# Designing a minibinder against a DUF4325 protein

The target, a DUF4325 domain-containing protein from Gammaproteobacteria: MIKTITIVNDFSQSPYGRNEDDVTPEEYKNTGKAFRETLLAPALRDKSNDKVIVVLTGYNRYGRSFLDEAFGGLIRKDGFTYQELLKRLEYKHDTVKSIVNLISERLVKAAKDLGQLPDEDI

The starting binder, 73 residues long: QSYSEAEIEEMAEIIEFIEWDLEIAQELIGRLQAMRQNGEDPEDIRRVRNRLEITLSDIEEDIEELASIMEQQ

Predicted starting complex, target first:
């Protein structure tokens, strides 16, 4: 099966913040941690989902910290490997390519930090 | 022209991120002033200050990325 998650429809019209340390409790529901824990990681843990597609289209103002927590956190906190995510995770934004590039960079950074990929400049 | 169309588009997108984060930083400064005047929870004030610090760090990273693109000629 393919699971599609459209952030503005399925999660929040105002994605905002990293986690409980940089928003108030009432804002936590919009954070990258909340998105990862309530929607993204559970969808990836569901073995019936051969692919999980995250559609970021419909909102342009994602913060670096939101994307890093939501996607990099899959590797750092939820135990996914970079190789598994290459097979099962897709993410797209129809109009702002830099959002997609940033997500890719955050996944690679998390993978390198956990020794799943080599550091090319070290 | 010395930059490709893709590089120009990427630079324009990064400039939009910087502009949006500057607006967020201005809102957070005003919010912090209001929270202190209203005697709100010190832990919430600390969280909003952390958001401001992260927002400023994001702007710095965007500027570095922009400079990196400009130097790759």
């Amino acid at each position: 099966m393919i699971k599609t998650i459209t952030i503005v429809n399925d999660f929040s019209q105002s994605p905002y913040g990293r986690n409980e340390d940089d928003v108030t409790p009432e804002e936590y529901k919009n954070t990258g941690k909340a998105f990862r824990e309530t929607l993204l990681a559970p969808a990836l843990r569901d073995k019936s989902n051969d692919k999980v597609i995250v559609v970021l289209t419909g909102y342009n103002r994602y913060g670096r910290s939101f994307l890093d927590e939501a996607f990099g956190g899959l590797i750092r906190k939820d135990g996914f490997t970079y190789q598994e995510l290459l097979k099962r995770l897709e993410y797209k934004h129809d109009t702002v390519k830099s959002i997609v590039n940033l997500i890719s960079e955050r996944l690679v950074k998390a993978a390198k930090d956990l020794g799943q990929l080599p550091d090319e400049d070290i | 022209q010395s930059y490709s169309e893709a590089e120009i588009e990427e630079m324009a997108e990064i400039i939009e991120f910087i502009e949006w984060d500057l607006e967020i930083a201005q809102e957070l400064i005003g919010r912090l002033q209001a929270m202190r005047q209203n005697g709100e929870d010190p832990e919430d004030i600390r969280r909003v200050r952390n958001r401001l610090e992260i927002t400023l760090s994001d702007i710095e990273e965007d500027i570095e990325e922009l400079a990196s693109i400009m130097e790759q000629q």

The target site includes a largely acidic stretch from Tyr16 to Glu27, a basic patch at Arg61 and Arg64, and a segment running from loop into helix around Val96, Lys97 and Ser98. The binder meets it with two helices.

All structures and outcomes here are computed, and none is measured. Each trial mutates the current lead, initially the starting binder.

## Trial 1

Problem: Is the R31F, R51K, E65P variant a weaker or stronger partner for the target?

Solution: Far weaker, the prediction says. In the current lead, binder Arg31 forms a salt bridge with target Glu27, while binder Arg51 pairs with target Asp22 and hydrogen-bonds to target Ser65. Phenylalanine has no charge, lysine offers fewer hydrogen bonds, and proline may disrupt helix 2. The variant has no reliable placement, so these explanations are inferences.

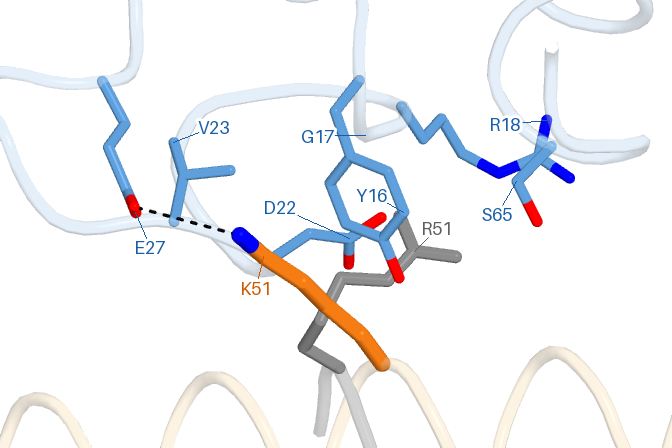
R51K near target Tyr16, Asp22 and Ser65, with the old side chain gray, the new one orange and target residues blue. Dashes in these pictures mark polar contacts in a single prediction; the description keeps to bonds found in a majority of the models.

## Trial 2

Problem: Would E10H, E13M and I54L give a better binder?

Solution: No, a far worse one is predicted, with no dependable binding mode. Binder Glu13, on helix 1, hydrogen-bonds to the backbone of target Lys97 and Ser98, which methionine is unlikely to imitate. Binder Glu10 only grazes target Ser98, and binder Ile54 rests against target Asp22, but changing either could also contribute.

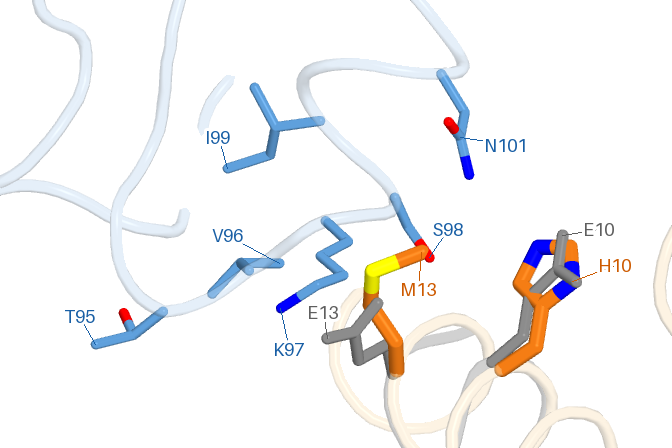
E13M and E10H, overlaid on the earlier pose near target Val96, Lys97 and Ser98.

## Trial 3

Problem: Would I24W, R47K and R51V be expected to raise or lower binding?

Solution: Lower it sharply, by prediction. Binder Arg47 and Arg51, on helix 2, lie along the target's acidic loop, the former hydrogen-bonding to the backbone of target Glu20. Lysine and valine probably cannot reproduce that network, and tryptophan at binder position 24 might crowd target Arg61. The new contacts remain uncertain.

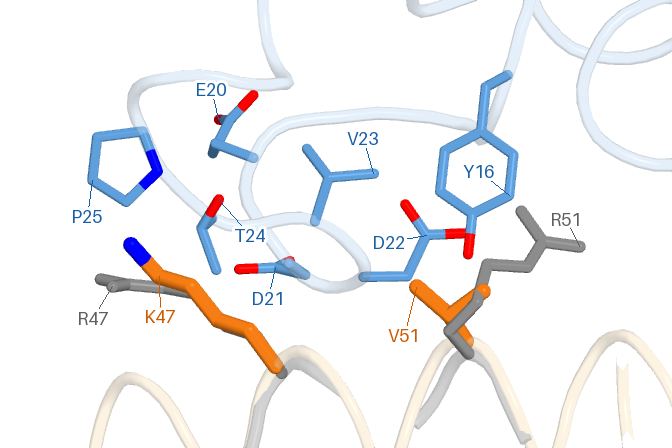
R47K and R51V, overlaid on the earlier pose near target Tyr16, Glu20 and Asp22.

## Trial 4

Problem: With E13D, F17V and W20N, does the binder become less sticky toward the target?

Solution: Yes, far less sticky as modelled, with no convincing fit. On helix 1, binder Phe17 covers target Val96, Ser98 and Ile99, while binder Trp20 leans on target Asn60 and Arg61. Smaller side chains plausibly lose that packing, and aspartate may fall short of the hydrogen bonds made by binder Glu13.

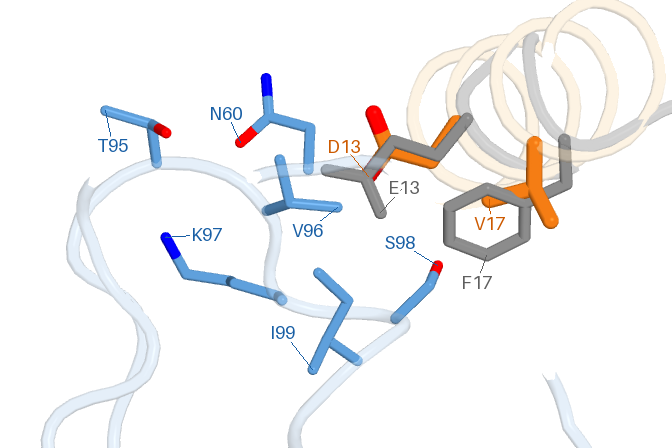
E13D and F17V, overlaid on the earlier pose near target Val96, Ser98 and Ile99.

## Trial 5

Problem: Does the E13D, R47M, N50H variant lose or gain affinity?

Solution: It suffers a large predicted loss and cannot be placed reliably. Binder Glu13, Arg47 and Asn50 all hydrogen-bond to the target's backbone, the last at target Asp21. Such bonds demand precise geometry, so a shorter acid, a nonpolar chain or a bulkier ring could each disrupt them.

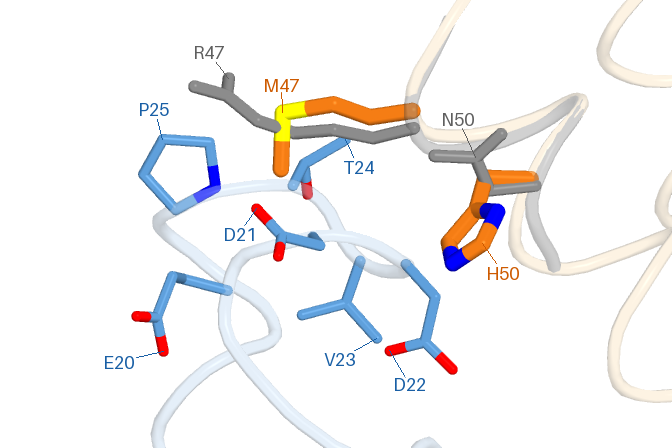
R47M and N50H, overlaid on the earlier pose near target Glu20, Asp21 and Asp22.

## Trial 6

Problem: What is the net effect of R51K, E61D and D62K on binding?

Solution: A large net loss is predicted, leaving the arrangement uncertain. Binder Glu61 and Asp62, on helix 2, both form salt bridges with target Arg64. Shortening one acid and reversing the other's charge may replace attraction with repulsion. R51K keeps its charge but gives up the flat guanidinium group beside target Asp22.

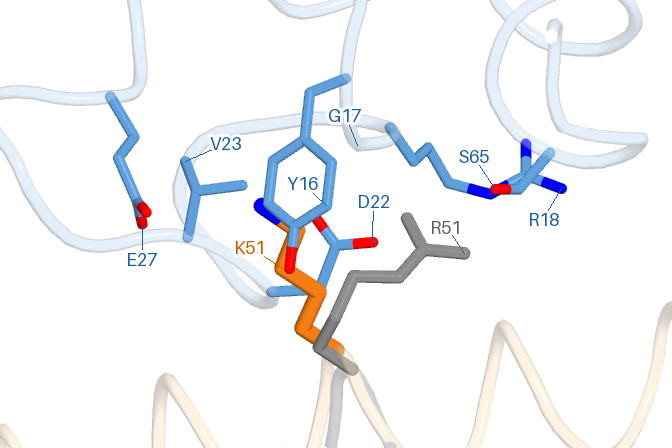
R51K, overlaid on the earlier pose near target Tyr16, Asp22 and Ser65.

## Trial 7

Problem: Do D44E, R46S and E61H make a weaker or stronger partner?

Solution: A much weaker one in the model, with no trustworthy placement. Binder Asp44 sits against target Thr24, and binder Arg46 only brushes target Asp21. Histidine removes the charge that pairs binder Glu61 with target Arg64, but its ring or the other mutations could matter more. The contacts do not settle the cause.

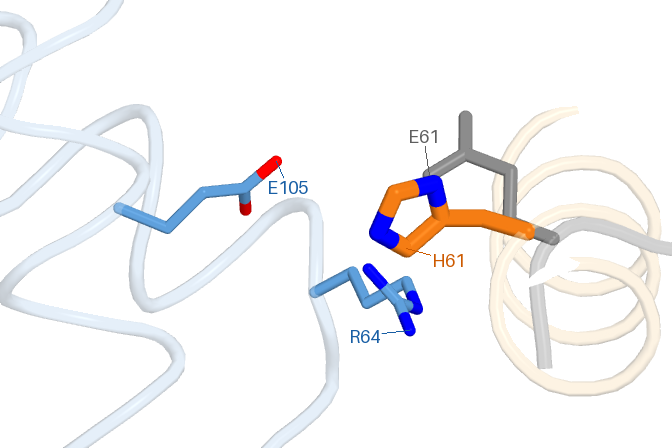
E61H, overlaid on the earlier pose near target Arg64 and Glu105.

## Trial 8

Problem: Would I24S, R51M and D58H improve on the current lead?

Solution: No, a worse binder is predicted, and it sits differently on the target. Binder Ser24 hydrogen-bonds to target Thr95, but binder Met51 and His58 make no lasting contact, whereas their predecessors reach target Asp22 and Arg64 respectively. Losing charges complementary to both patches may explain the shift.

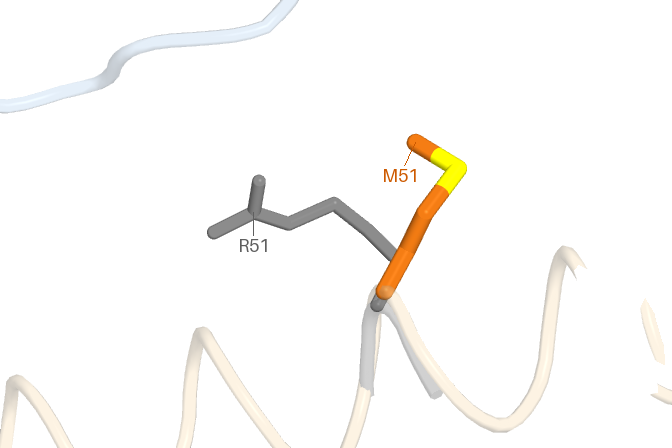
R51M, with the old binder overlaid on the new pose and no target residue near enough to draw.

## Trial 9

Problem: Should E10I, R31H and I54E raise or lower binding?

Solution: Lower it, the model suggests. Binder His31 loses the salt bridge to target Glu27. Binder Glu54 gains one with target Arg18 but brings negative charge close to target Asp22, and binder Arg47 loses its backbone hydrogen bond to target Glu20. These costs seem to outweigh the gain. Binder position 10 still only skims target Ser98.

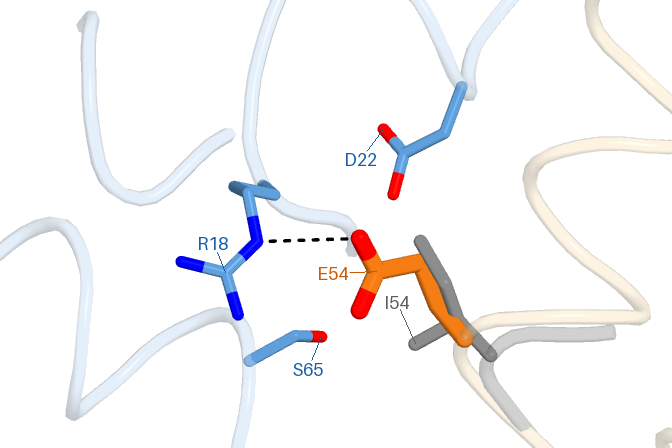
I54E near target Arg18, Asp22 and Ser65.

## Trial 10

Problem: Do E13D, R47M and R51I leave the binder less sticky?

Solution: Yes, much less sticky by prediction, with no well-defined complex. Binder Arg47 and Arg51 give way to nonpolar residues, probably leaving the acidic loop around target Asp22 without positive partners. Shortening binder Glu13 may also strain its hydrogen bonds to target Lys97 and Ser98.

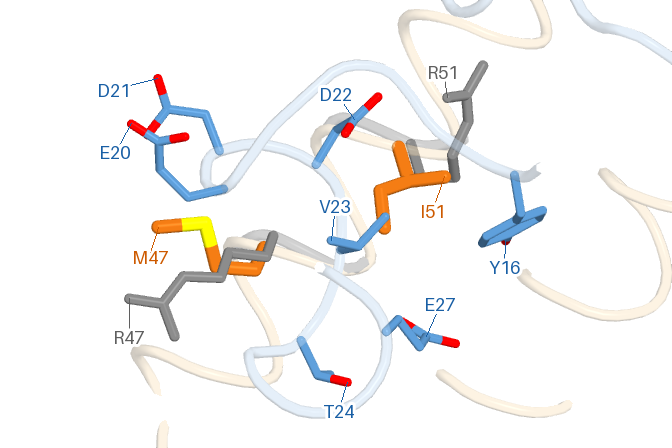
R47M and R51I, overlaid on the earlier pose near target Tyr16, Asp21 and Asp22.

## Trial 11

Problem: Does the A6D, D44N, E65Q variant lose or gain affinity?

Solution: It gains predicted affinity and becomes the current lead, carrying all three mutations forward. Binder Gln65 hydrogen-bonds to target Arg64, which the glutamate hardly reaches, and binder Asn44 stays against target Thr24. On helix 1, binder Asp6 now grazes target Lys97, while binder Glu9 gains a salt bridge to that lysine. Added polar contacts at both spots may help, though no mutation is isolated.

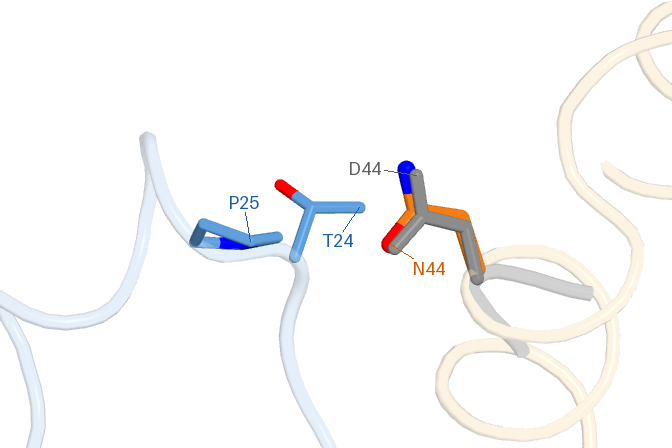
D44N near target Thr24 and Pro25.

## Trial 12

Problem: What net effect do D6F, E23D and N44F have on binding?

Solution: A predicted net loss. Binder Phe44 extends its packing from target Thr24 to Pro25, and binder Arg46 gains a salt bridge with target Asp21, although binder Glu43 now approaches that same acid. Meanwhile, shortening binder Glu23 breaks its bridge to target Arg61, and binder Phe6 and Glu9 no longer engage target Lys97 as before. The extra packing apparently cannot repay the lost charge pairing.

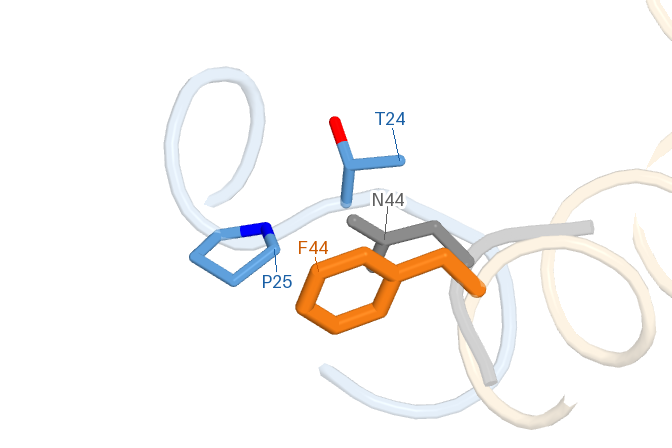
N44F near target Thr24 and Pro25.

## Trial 13

Problem: Is the E9Q, I24D, E61A variant a weaker or stronger partner?

Solution: Stronger, as predicted, and all three mutations pass into the current lead. Binder Asp24 turns a glancing contact with target Arg61 into a salt bridge, plausibly offsetting several losses. Binder Gln9 gives up the bridge to target Lys97, and binder Phe17 loses its packing against target Ile99. Binder Ala61 still touches target Arg64 without a salt bridge, so that bridge appears dispensable here.

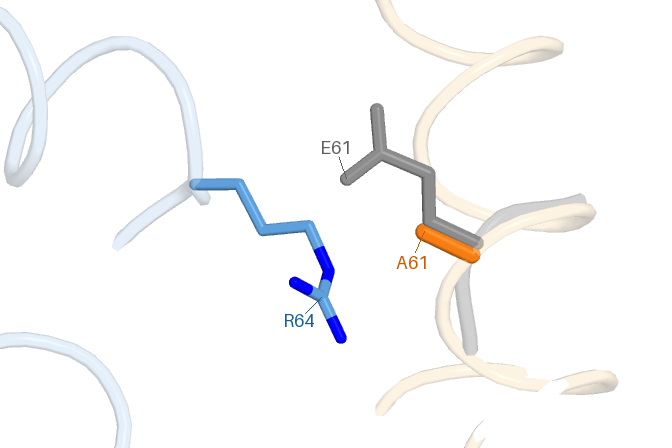
E61A near target Arg64.

## Trial 14

Problem: Would I14L, I18V and W20Y give a better binder?

Solution: No, a roughly equivalent one is predicted, so the current lead stays. Binder Tyr20 keeps tryptophan's packing and backbone hydrogen bond with target Arg61 but loses target Asn60, suggesting that a smaller aromatic ring suffices. Binder positions 14 and 18 have little or no target contact before or after.

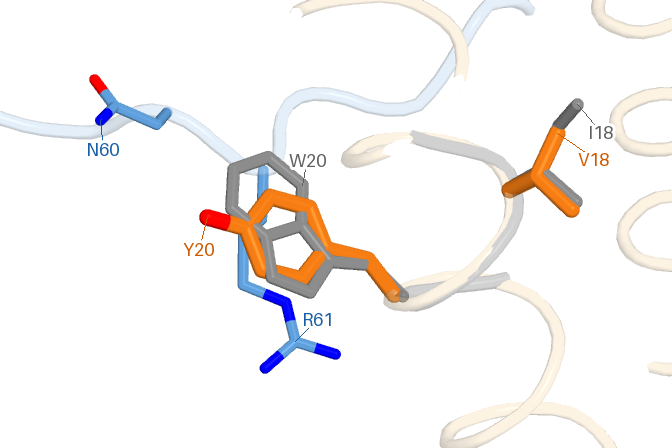
W20Y and I18V, shown with target Asn60 and Arg61.

## Trial 15

Problem: Would I14L, W20Y and N44D raise or lower binding?

Solution: Neither; predicted binding is about the same, and the mutations are not kept. Binder Tyr20 again holds target Arg61, and binder Leu14 makes no lasting contact. Binder Asp44 rests on target Thr24 just as asparagine does, hinting that D44N contributes little to the gain in trial 11.

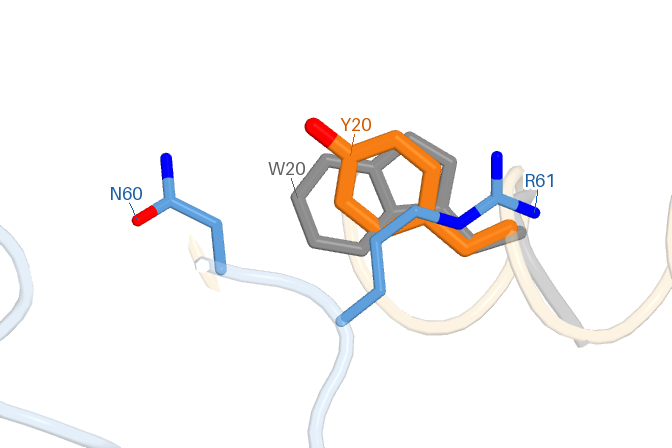
W20Y near target Asn60 and Arg61.

## Trial 16

Problem: With E23R, A61I and D62R, does the binder become less sticky?

Solution: Yes, far less sticky in the model, with no credible bound arrangement. Binder Glu23 and Asp62 pair with target Arg61 and Arg64 respectively, so arginines in their place probably repel both partners. The branched isoleucine at binder position 61 might also crowd target Arg64.

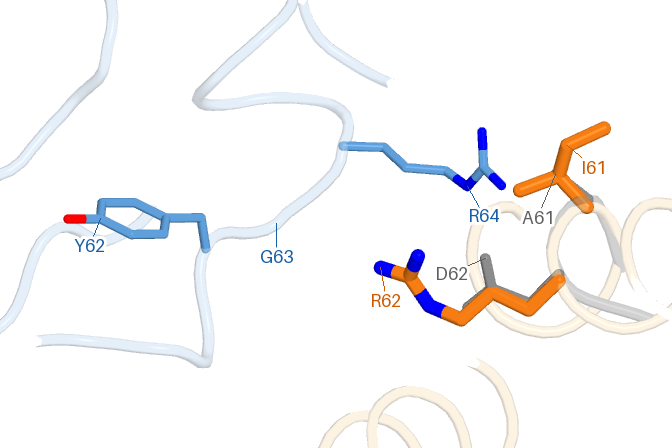
D62R and A61I, overlaid on the earlier pose near target Tyr62, Gly63 and Arg64.

## The final design

The best design comes from trial 13: QSYSEDEIQEMAEIIEFIEWDLEDAQELIGRLQAMRQNGEDPENIRRVRNRLEITLSDIEADIEQLASIMEQQ

It carries A6D, E9Q, I24D, D44N, E61A and E65Q and is predicted to bind far better than the starting binder. In its confidently modelled interface, binder Asp6 forms a salt bridge with target Lys97.

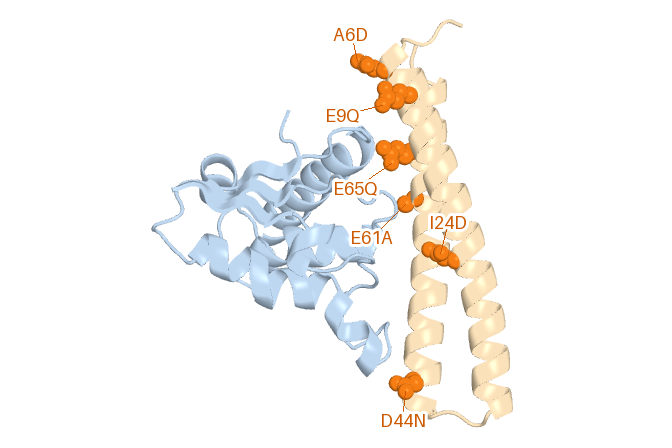
The whole final complex, with the target pale blue, the binder pale orange and side chains that differ from the start as orange spheres.

## What this target wants

The predictions favor matching charge patch by patch, although grouped mutations make each position's role an inference. Along the target's acidic stretch, they favor arginines at binder positions 31, 47 and 51, supported by binder Asn50 and Ile54. Opposite target Arg61, they favor binder Glu23 and Asp24 beside tryptophan or tyrosine at position 20. Target Arg64 suits binder Asp58, Asp62 and Gln65, with alanine sufficient at binder position 61.

Around target Val96 to Ser98, the preferred binder residues are Glu13 for backbone hydrogen bonds, Phe17 for aromatic packing and Asp6 for charge pairing. Binder position 44 accepts asparagine or aspartate.

The predictions disfavor variants that replace binder Glu13, Arg47 or Arg51, trade both interface aromatics for small residues, put positive charge opposite target Arg61 or Arg64, or add an acid beside target Asp22.